# Antibody design against a mycobacterial sigma 70 region 4 protein

The site posed a problem of mixed chemistry: its helices and neighbouring loops placed alanines, leucines and aromatic rings beside charged and amide side chains. A binder had to cover the nonpolar surface while leaving the polar groups with partners. The target was an RNA polymerase sigma factor 70 region 4 type 2 domain-containing protein from Mycobacteriaceae.

Target sequence: MSAFDDAALRYEAALRRLPDAHSLALRLRGAGVADEVICQYLQIEPEGLDSVLELARQKLDAELQKFPKP

Starting antibody Fv: VH: QVQLQQSGAELMKPGASVKISCKATGYNFTYYLMEWVKQRPGHGLEWIGEIYPYSGRTNYNEKFKGKATFTADTSSNTAYMQLSSLTSEDSAVYYCARGFPGPYFTIDYWGQGTSVTVSS VL: DIKMTQSPSSMYASLGERVTITCKASQDISNYLSWFQQKPGKSPKTLIYRASNLEDGVPSRFSGSGSGQDYSLTISSLEYEDMGIYYCLQNRNTPYTFGSGTKLEIK

This is the structural model for those sequences.
């Protein structure tokens, strides 16, 4: 398994453990979806997007830390 | 604010080894890949390979196997590349760069570069 | 290995002109292509990822297009600060490979 496959696998596994709204936010941002469209999918106001993404990233970091050390 | 701070320029003799550091700040070091890239004047850019700091797994461009060795220190958020058995062909600017492992892999932030000069 | 054929190798253009730089991959890379700008003495800066997505902070005069094996970077109206060397990169298969670069100079 390559370094990329290892990183991508862990990223995906962690992402799937997040609440659906947080994982969707991160997937849409990663895909380059416009902020306005992301807000429509999440049913939030534009002013709240940065906070949602930051919280999602914090939760993702926490999930990534639960994996066993190699 | 993502930043990759590389170690300073190196003047080396043929046959020696050099270790270049790349300190990451502003993001979770273990979550992203670290890419290494070589640039010689007139030769453009060459991808050397990558390391996943979480696991220490690597992937090398076949051209650089035996030449480059990647390591990562998660306690200091620093990636390293060692170049062995230096020759004049190794004189170049070397970059570290962050690789995002999401649904669309990207290289998004670059270090400032480290110049290595191998005297003849 | 996937070969990236970038053209032109250098070009001169005037301020305000539309500039197009192309990269052709030796096989289908399914939009796994990035564009980078490198100004003299500086590290590369990512402009475009996944063929057409603009990185944050990159001026909207830059755009990317293409699919399959054929990709383009366009500057809609050239500005003085756009002078430098432009590289494409395929990241579909390892080893990732760069185009040979396009040096863009202002008349």
């Amino acid at each position: 398994m390559s370094a990329f496959d290892d990183a991508a696998l862990r990223y995906e596994a962690a992402l799937r453990r997040l609440p659906d709204a947080h994982s969707l936010a991160l997937r849409l941002r990663g895909a380059g979806v416009a902020d306005e469209v992301i807000c429509q999918y999440l049913q939030i106001e534009p002013e709240g997007l940065d906070s949602v993404l930051e919280l999602a990233r914090q939760k993702l970091d926490a999930e990534l830390q639960k994996f066993p050390k190699p | 604010q993502v930043q990759l701070q590389q170690s300073g320029a190196e003047l080396m003799k043929p046959g020696a080894s050099v270790k270049i550091s790349c300190k990451a700040t502003g993001y979770n070091f273990t979550y992203y890949l670290m890419e290494w890239v070589k640039q010689r004047p007139g030769h453009g850019l060459e991808w050397i390979g990558e390391i996943y700091p979480y696991s220490g797994r690597t992937n090398y461009n076949e051209k650089f196997k035996g030449k480059a060795t990647f390591t990562a220190d998660t306690s200091s958020n620093t990636a390293y590349m060692q170049l062995s058995s230096l020759t004049s062909e190794d004189s170049a600017v070397y970059y570290c760069a962050r690789g995002f492992p999401g649904p669309y892999f990207t290289i998004d932030y670059w270090g400032q570069g480290t110049s290595v000069t191998v005297s003849s | 290995d996937i070969k990236m054929t970038q053209s032109p190798s250098s070009m001169y253009a005037s301020l305000g002109e539309r500039v197009t730089i192309t990269c052709k991959a030796s096989q289908d890379i399914s939009n796994y292509l990035s564009w980078f700008q490198q100004k003299p003495g500086k590290s590369p800066k990512t402009l475009i990822y996944r063929a057409s997505n603009l990185e944050d902070g990159v001026p909207s005069r830059f755009s990317g297009s293409g699919s399959g094996q054929d990709y383009s970077l366009t500057i809609s109206s050239l500005e003085y600060e756009d002078m430098g060397i432009y590289y494409c990169l395929q990241n579909r298969n390892t080893p990732y490979t760069f185009g040979s670069g396009t040096k863009l100079e202002i008349k």

All structures and binding outcomes here came from computation, and none from experiment. HC and LC mark the antibody's heavy and light chains, each numbered sequentially. Every candidate was built from, and compared with, the reference, meaning the best design up to that point.

## HC Y31→F and L33→V

Predicted binding was weaker with HC Y31→F and L33→V, both in CDR-H1. In the starting design, HC Y31 lay against target L64, and HC L33 covered target A3, F4 and A7. The candidate gave up a hydroxyl and some aliphatic reach, but it could not be placed reliably, and neither loss could be singled out.

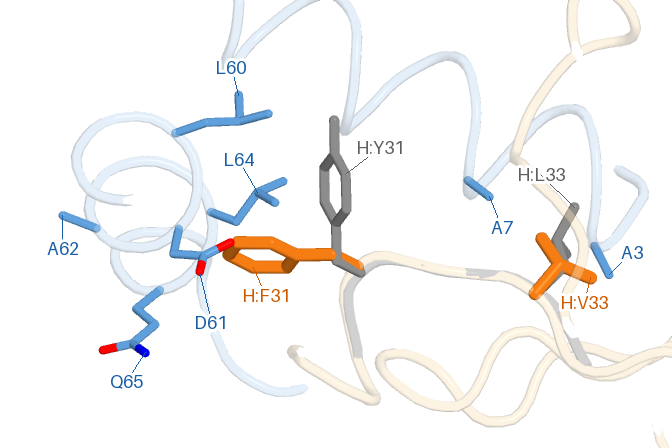
HC Y31→F and L33→V are overlaid on the reference pose near target A3, A7 and L64, with old side chains gray, new ones orange and target residues blue. Dashes in these pictures mark polar contacts in a single prediction; the discussion ignores those that don't recur across predictions.

## HC Y54→G and S55→Q

In CDR-H2, HC Y54→G with S55→Q weakened predicted binding. HC Y54 had rested against target R10, F67, P68 and P70 and hydrogen-bonded to the P68 backbone, while HC S55 bonded to target D6. No dependable pose emerged, although glycine had no side chain with which to replace the ring.

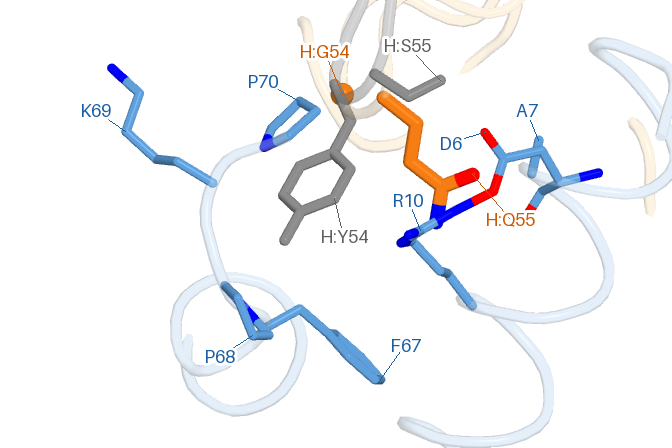
HC Y54→G and S55→Q are laid onto the reference pose beside target D6, R10, F67 and P68.

## HC Y54→I

HC Y54→I alone also gave weaker predicted binding, with an uncertain pose. Isoleucine is hydrophobic but has neither a flat face nor a hydroxyl, suggesting that nonpolar bulk was not enough beside target F67 and P68.

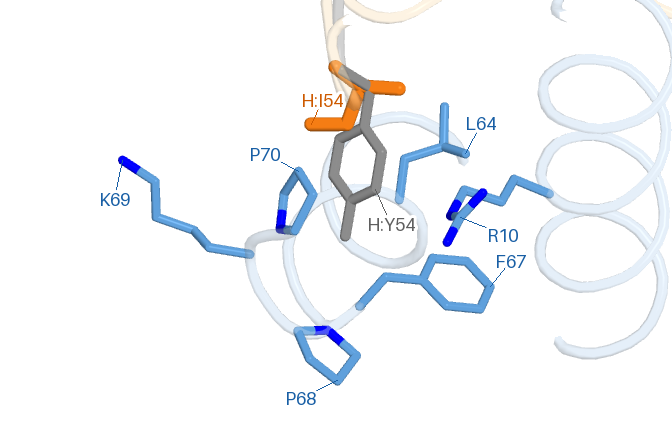
HC Y54→I is superimposed on the reference pose near target R10, F67, P68 and P70.

## HC Y32→R and P101→F

The candidate carrying HC Y32→R and P101→F was predicted to bind more weakly. HC Y32 had made no consistent target contact, whereas HC P101 in CDR-H3 touched target A7. Added charge, added bulk or an altered loop shape might have been responsible, but the model was too uncertain to say.

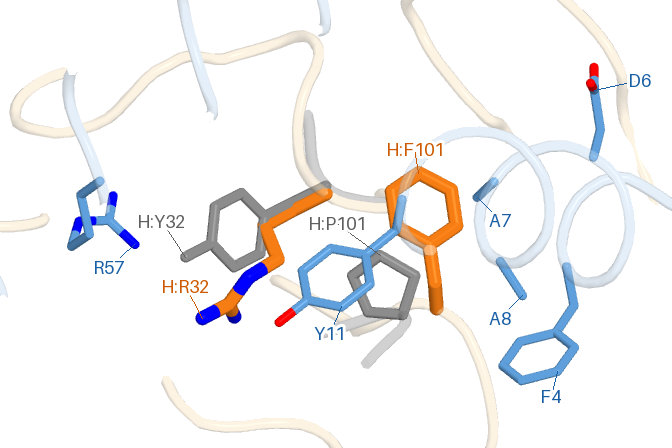
HC Y32→R and P101→F are overlaid on the reference pose with target F4, A7, Y11 and R57.

## HC R57→Y

Weaker predicted binding followed HC R57→Y. This CDR-H2 arginine had formed a salt bridge with target D6, touched target M1 and A3, and hydrogen-bonded to the M1 backbone. The new contacts were unresolved, but neutral tyrosine cannot form a salt bridge, making the lost charge a plausible cause.

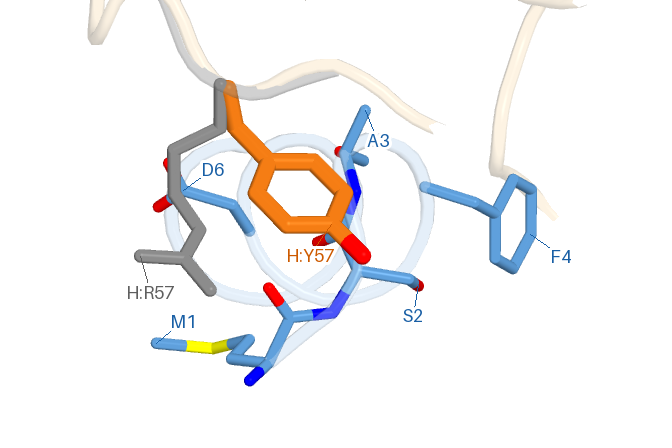
HC R57→Y is laid onto the reference pose beside target M1, A3 and D6.

## HC Y52→I and F100→L

Together, HC Y52→I and F100→L made predicted binding weaker. HC Y52 had spanned target A3, D6, A7 and R10 along one helix, and HC F100 met target Y11. Smaller, branched side chains may have covered this surface less well than rings, though no trustworthy pose supported that reading.

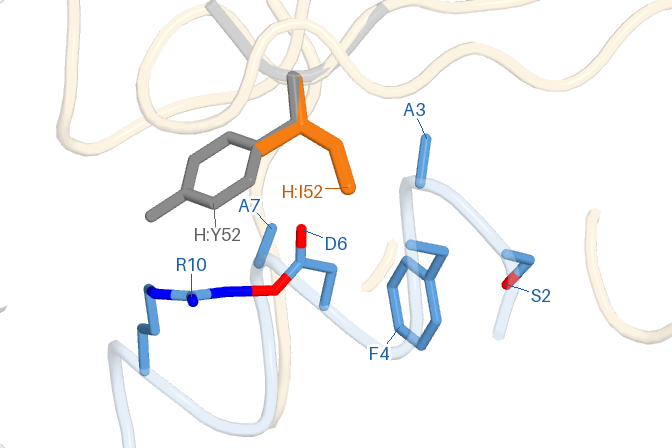
HC Y52→I is superimposed on the reference pose near target A3, D6, A7 and R10.

## HC Y32→D and Y104→H

With HC Y32→D and Y104→H, predicted binding was weaker, so the starting design remained the reference. HC Y104 had lain against target G30 and A31, while HC Y32 had no regular partner. The candidate's placement was unclear, and the contacts left the result unexplained.

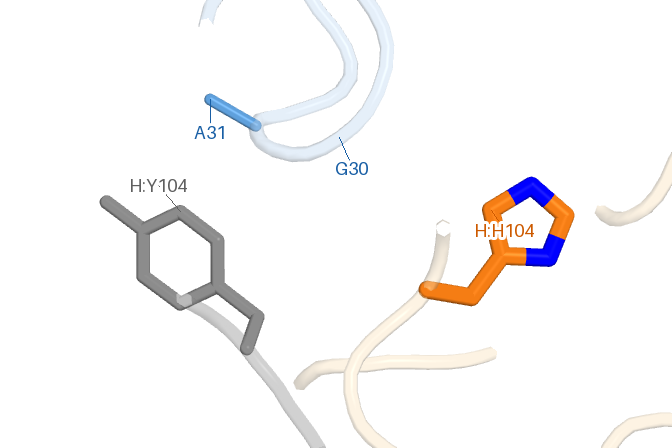
HC Y104→H is overlaid on the reference pose beside target G30 and A31.

## HC Y31→N

HC Y31→N made predicted binding much stronger, and this candidate became the reference. Tyrosine had simply leaned on target L64. Asparagine kept that contact and hydrogen-bonded to target Q65 and to both the side chain and backbone of target D61, while its own backbone bonded to target Y11. A compact amide, able to donate and accept hydrogen bonds, apparently suited this polar stretch of helix.

Elsewhere, HC N28 gained contact with target Q65 and HC F100 with target R57. HC R98 also came close to that arginine, a potentially repulsive pairing.

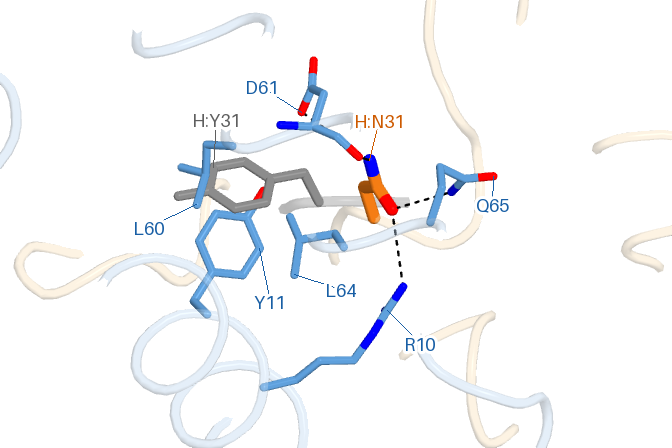
HC Y31→N is shown among target Y11, D61, L64 and Q65.

## HC Y52→E

Predicted binding became much weaker with HC Y52→E. In the new reference, this tyrosine covered its helical patch and also hydrogen-bonded to target R10. Glutamate could in principle pair with that arginine, but no reliable pose was found. Losing the ring and bringing negative charge near target D6 were both plausible costs.

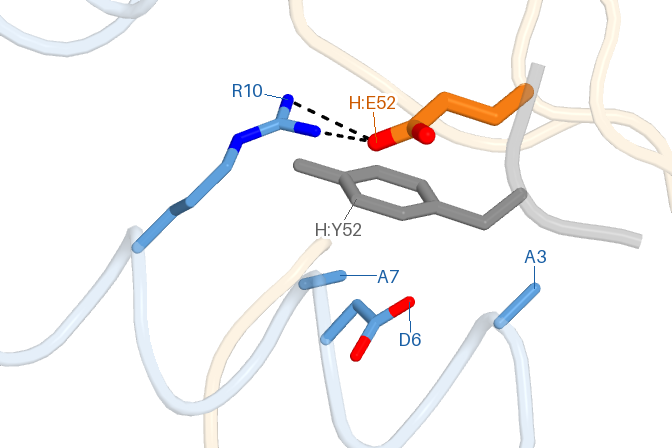
HC Y52→E appears with target A3, D6, A7 and R10.

## HC N31→Y and L33→K

Combining HC N31→Y with L33→K left predicted binding far weaker and the pose undetermined. The reversion removed the amide that had bonded to target D61 and Q65, and lysine introduced a charge where leucine had met nonpolar target A3, F4 and A7. The reversion probably hurt, given the earlier single change; lysine's share was unknown.

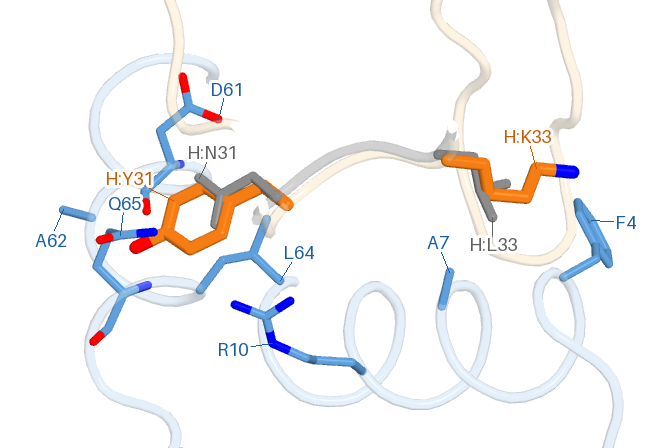
HC N31→Y and L33→K are laid onto the reference pose near target F4, A7, D61 and Q65.

## LC N93→Q

LC N93→Q in CDR-L3 left predicted binding essentially unchanged and was not kept. Neither amide engaged the target consistently. Elsewhere, LC R50 gained contact with target A31, and HC N59 lost contact with target S2.

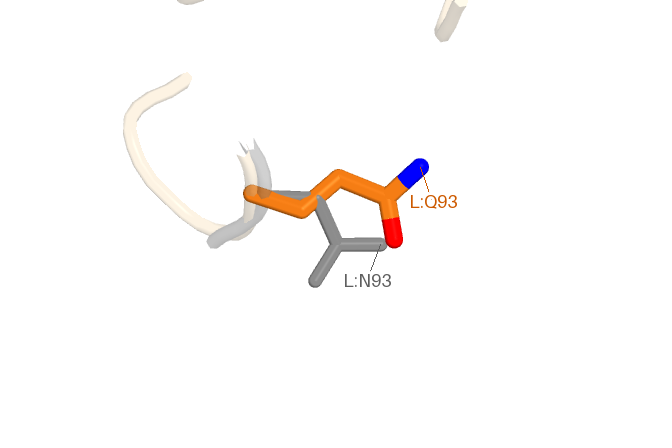
LC N93→Q is shown with no target residue near enough to draw.

## HC N31→M and LC Y49→N

Much weaker predicted binding resulted from HC N31→M with LC Y49→N. Methionine touched target L64 and F67 but made none of asparagine's hydrogen bonds. The LC framework change removed glancing contacts with target R29 and G30. HC N59 also parted from target S2, and HC F100 from target R57. The missing hydrogen bonds seemed the likelier cause, although the two changes were not separated.

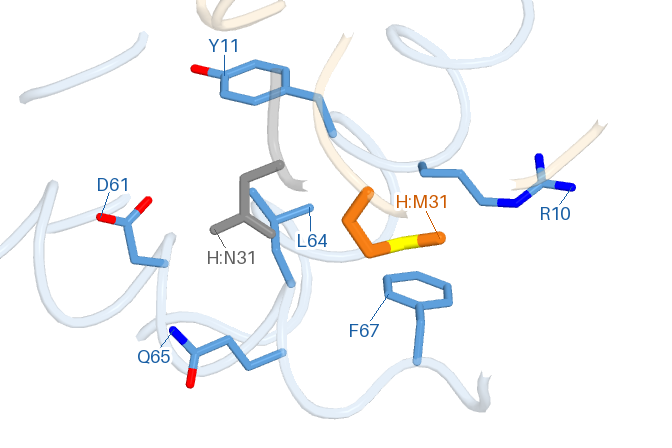
HC N31→M appears beside target D61, L64, Q65 and F67.

## HC Y54→K

The HC Y54→K candidate was predicted to bind far more weakly, and its position on the target was uncertain. Tyrosine had contacted target R10 and the loop from F67 to P70. Like glycine and isoleucine, lysine lacked the ring and hydroxyl, and its charge may also have been repelled by target R10 and K69.

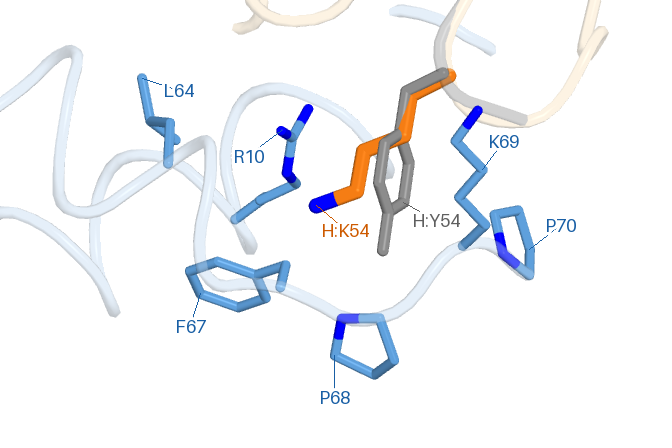
HC Y54→K is overlaid on the reference pose near target R10, F67, P68 and K69.

## HC Y52→F and Y104→H

HC Y52→F with Y104→H weakened predicted binding. Phenylalanine retained the helix contacts but lost the hydrogen bond to target R10. Histidine stayed against target G30 and A31 and added a bond to the G30 backbone. HC R98 and F100 no longer approached target R57, and HC P101 lost target Y11. The hydroxyl of HC Y52 may have mattered, but the histidine, present in an earlier weaker candidate too, could not be ruled out.

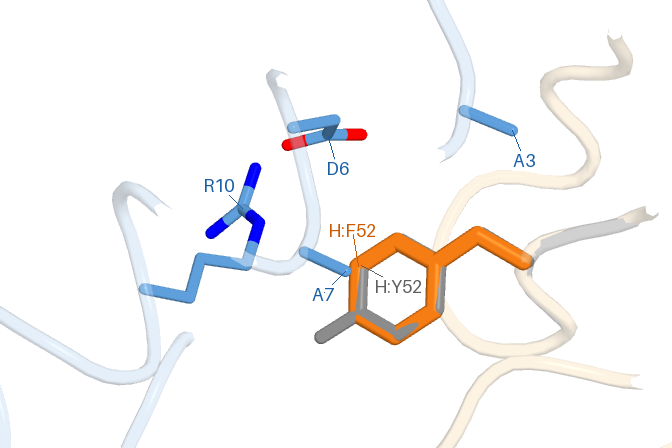
HC Y52→F is shown against target A3, D6, A7 and R10.

## HC F105→Y

Predicted binding was stronger with HC F105→Y, which was carried forward. Both rings met target F4, and the added hydroxyl had no evident target partner. HC Y104 gained contact with target L26 and R29, and LC Y49 hydrogen-bonded to target R29. Meanwhile, HC R57 and LC N53 lost their bonds to the backbone of target M1 and R29, respectively. The benefit may have come indirectly, from a resettling of CDR-H3.

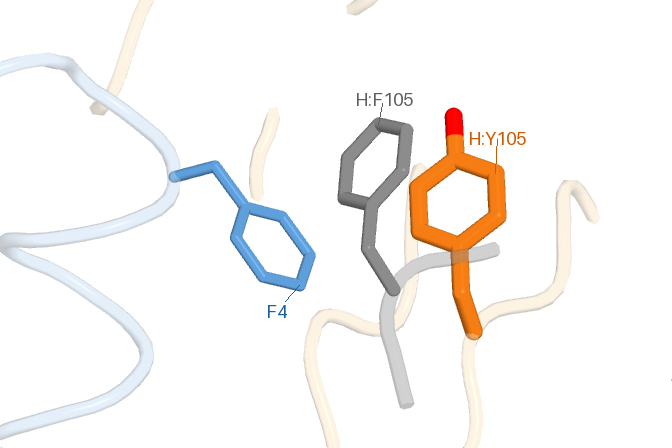
HC F105→Y appears next to target F4.

## HC G102→L and LC D56→S

HC G102→L with LC D56→S strengthened predicted binding, and both were kept. Glycine had only grazed target Y11 and L60, whereas leucine settled against target A8 and Y11. In CDR-L2, serine made no lasting contact but removed a negative charge near target E54. Better packing, reduced repulsion or both could have helped.

Hydrogen bonds also appeared from HC T30 to target Q65, HC Y32 to target R57, and LC N53 to the target R29 backbone. HC P101 lost target A7, HC P103 lost target L15, and LC Y49 lost its bond to target R29.

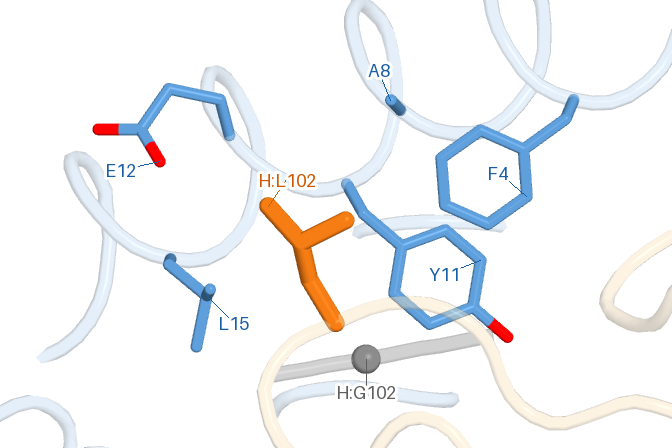
HC G102→L is shown with target F4, A8, Y11 and L15.

## The resulting design and what the predictions favored

The best design combined HC Y31→N, G102→L and F105→Y with LC D56→S. Its interface was modelled with confidence, and its predicted binding was much stronger than that of the starting design.

Final sequence: VH: QVQLQQSGAELMKPGASVKISCKATGYNFTNYLMEWVKQRPGHGLEWIGEIYPYSGRTNYNEKFKGKATFTADTSSNTAYMQLSSLTSEDSAVYYCARGFPLPYYTIDYWGQGTSVTVSS VL: DIKMTQSPSSMYASLGERVTITCKASQDISNYLSWFQQKPGKSPKTLIYRASNLESGVPSRFSGSGSGQDYSLTISSLEYEDMGIYYCLQNRNTPYTFGSGTKLEIK

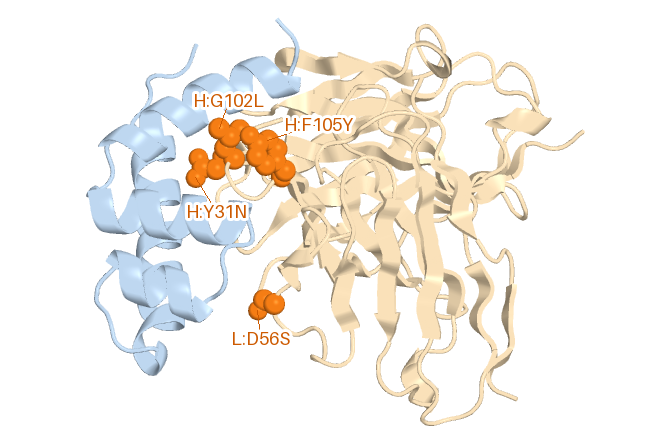
The whole final complex shows the target in pale blue and the binder in pale orange, with side chains that differ from the start as orange spheres.

The heavy chain carried most of the interface. The predictions most clearly favored a small amide at HC 31, facing target D61 and Q65. In CDR-H2, they favored tyrosines at HC 52 and 54, offering both packing and hydrogen bonds around target R10 and P68, and arginine at HC 57 opposite target D6.

On the nonpolar surface around target F4, A7, A8 and Y11, they preferred tyrosine to phenylalanine at HC 105. Leucines at HC 33 and 102, aromatic rings at HC 100 and 104, proline at HC 101 and a neutral LC 56 were supported only by paired changes. The predictions argued against large hydrophobic side chains at HC 31, losing the positive charge at HC 57 and, especially, replacing HC Y52 with an acid or HC Y54 with a base.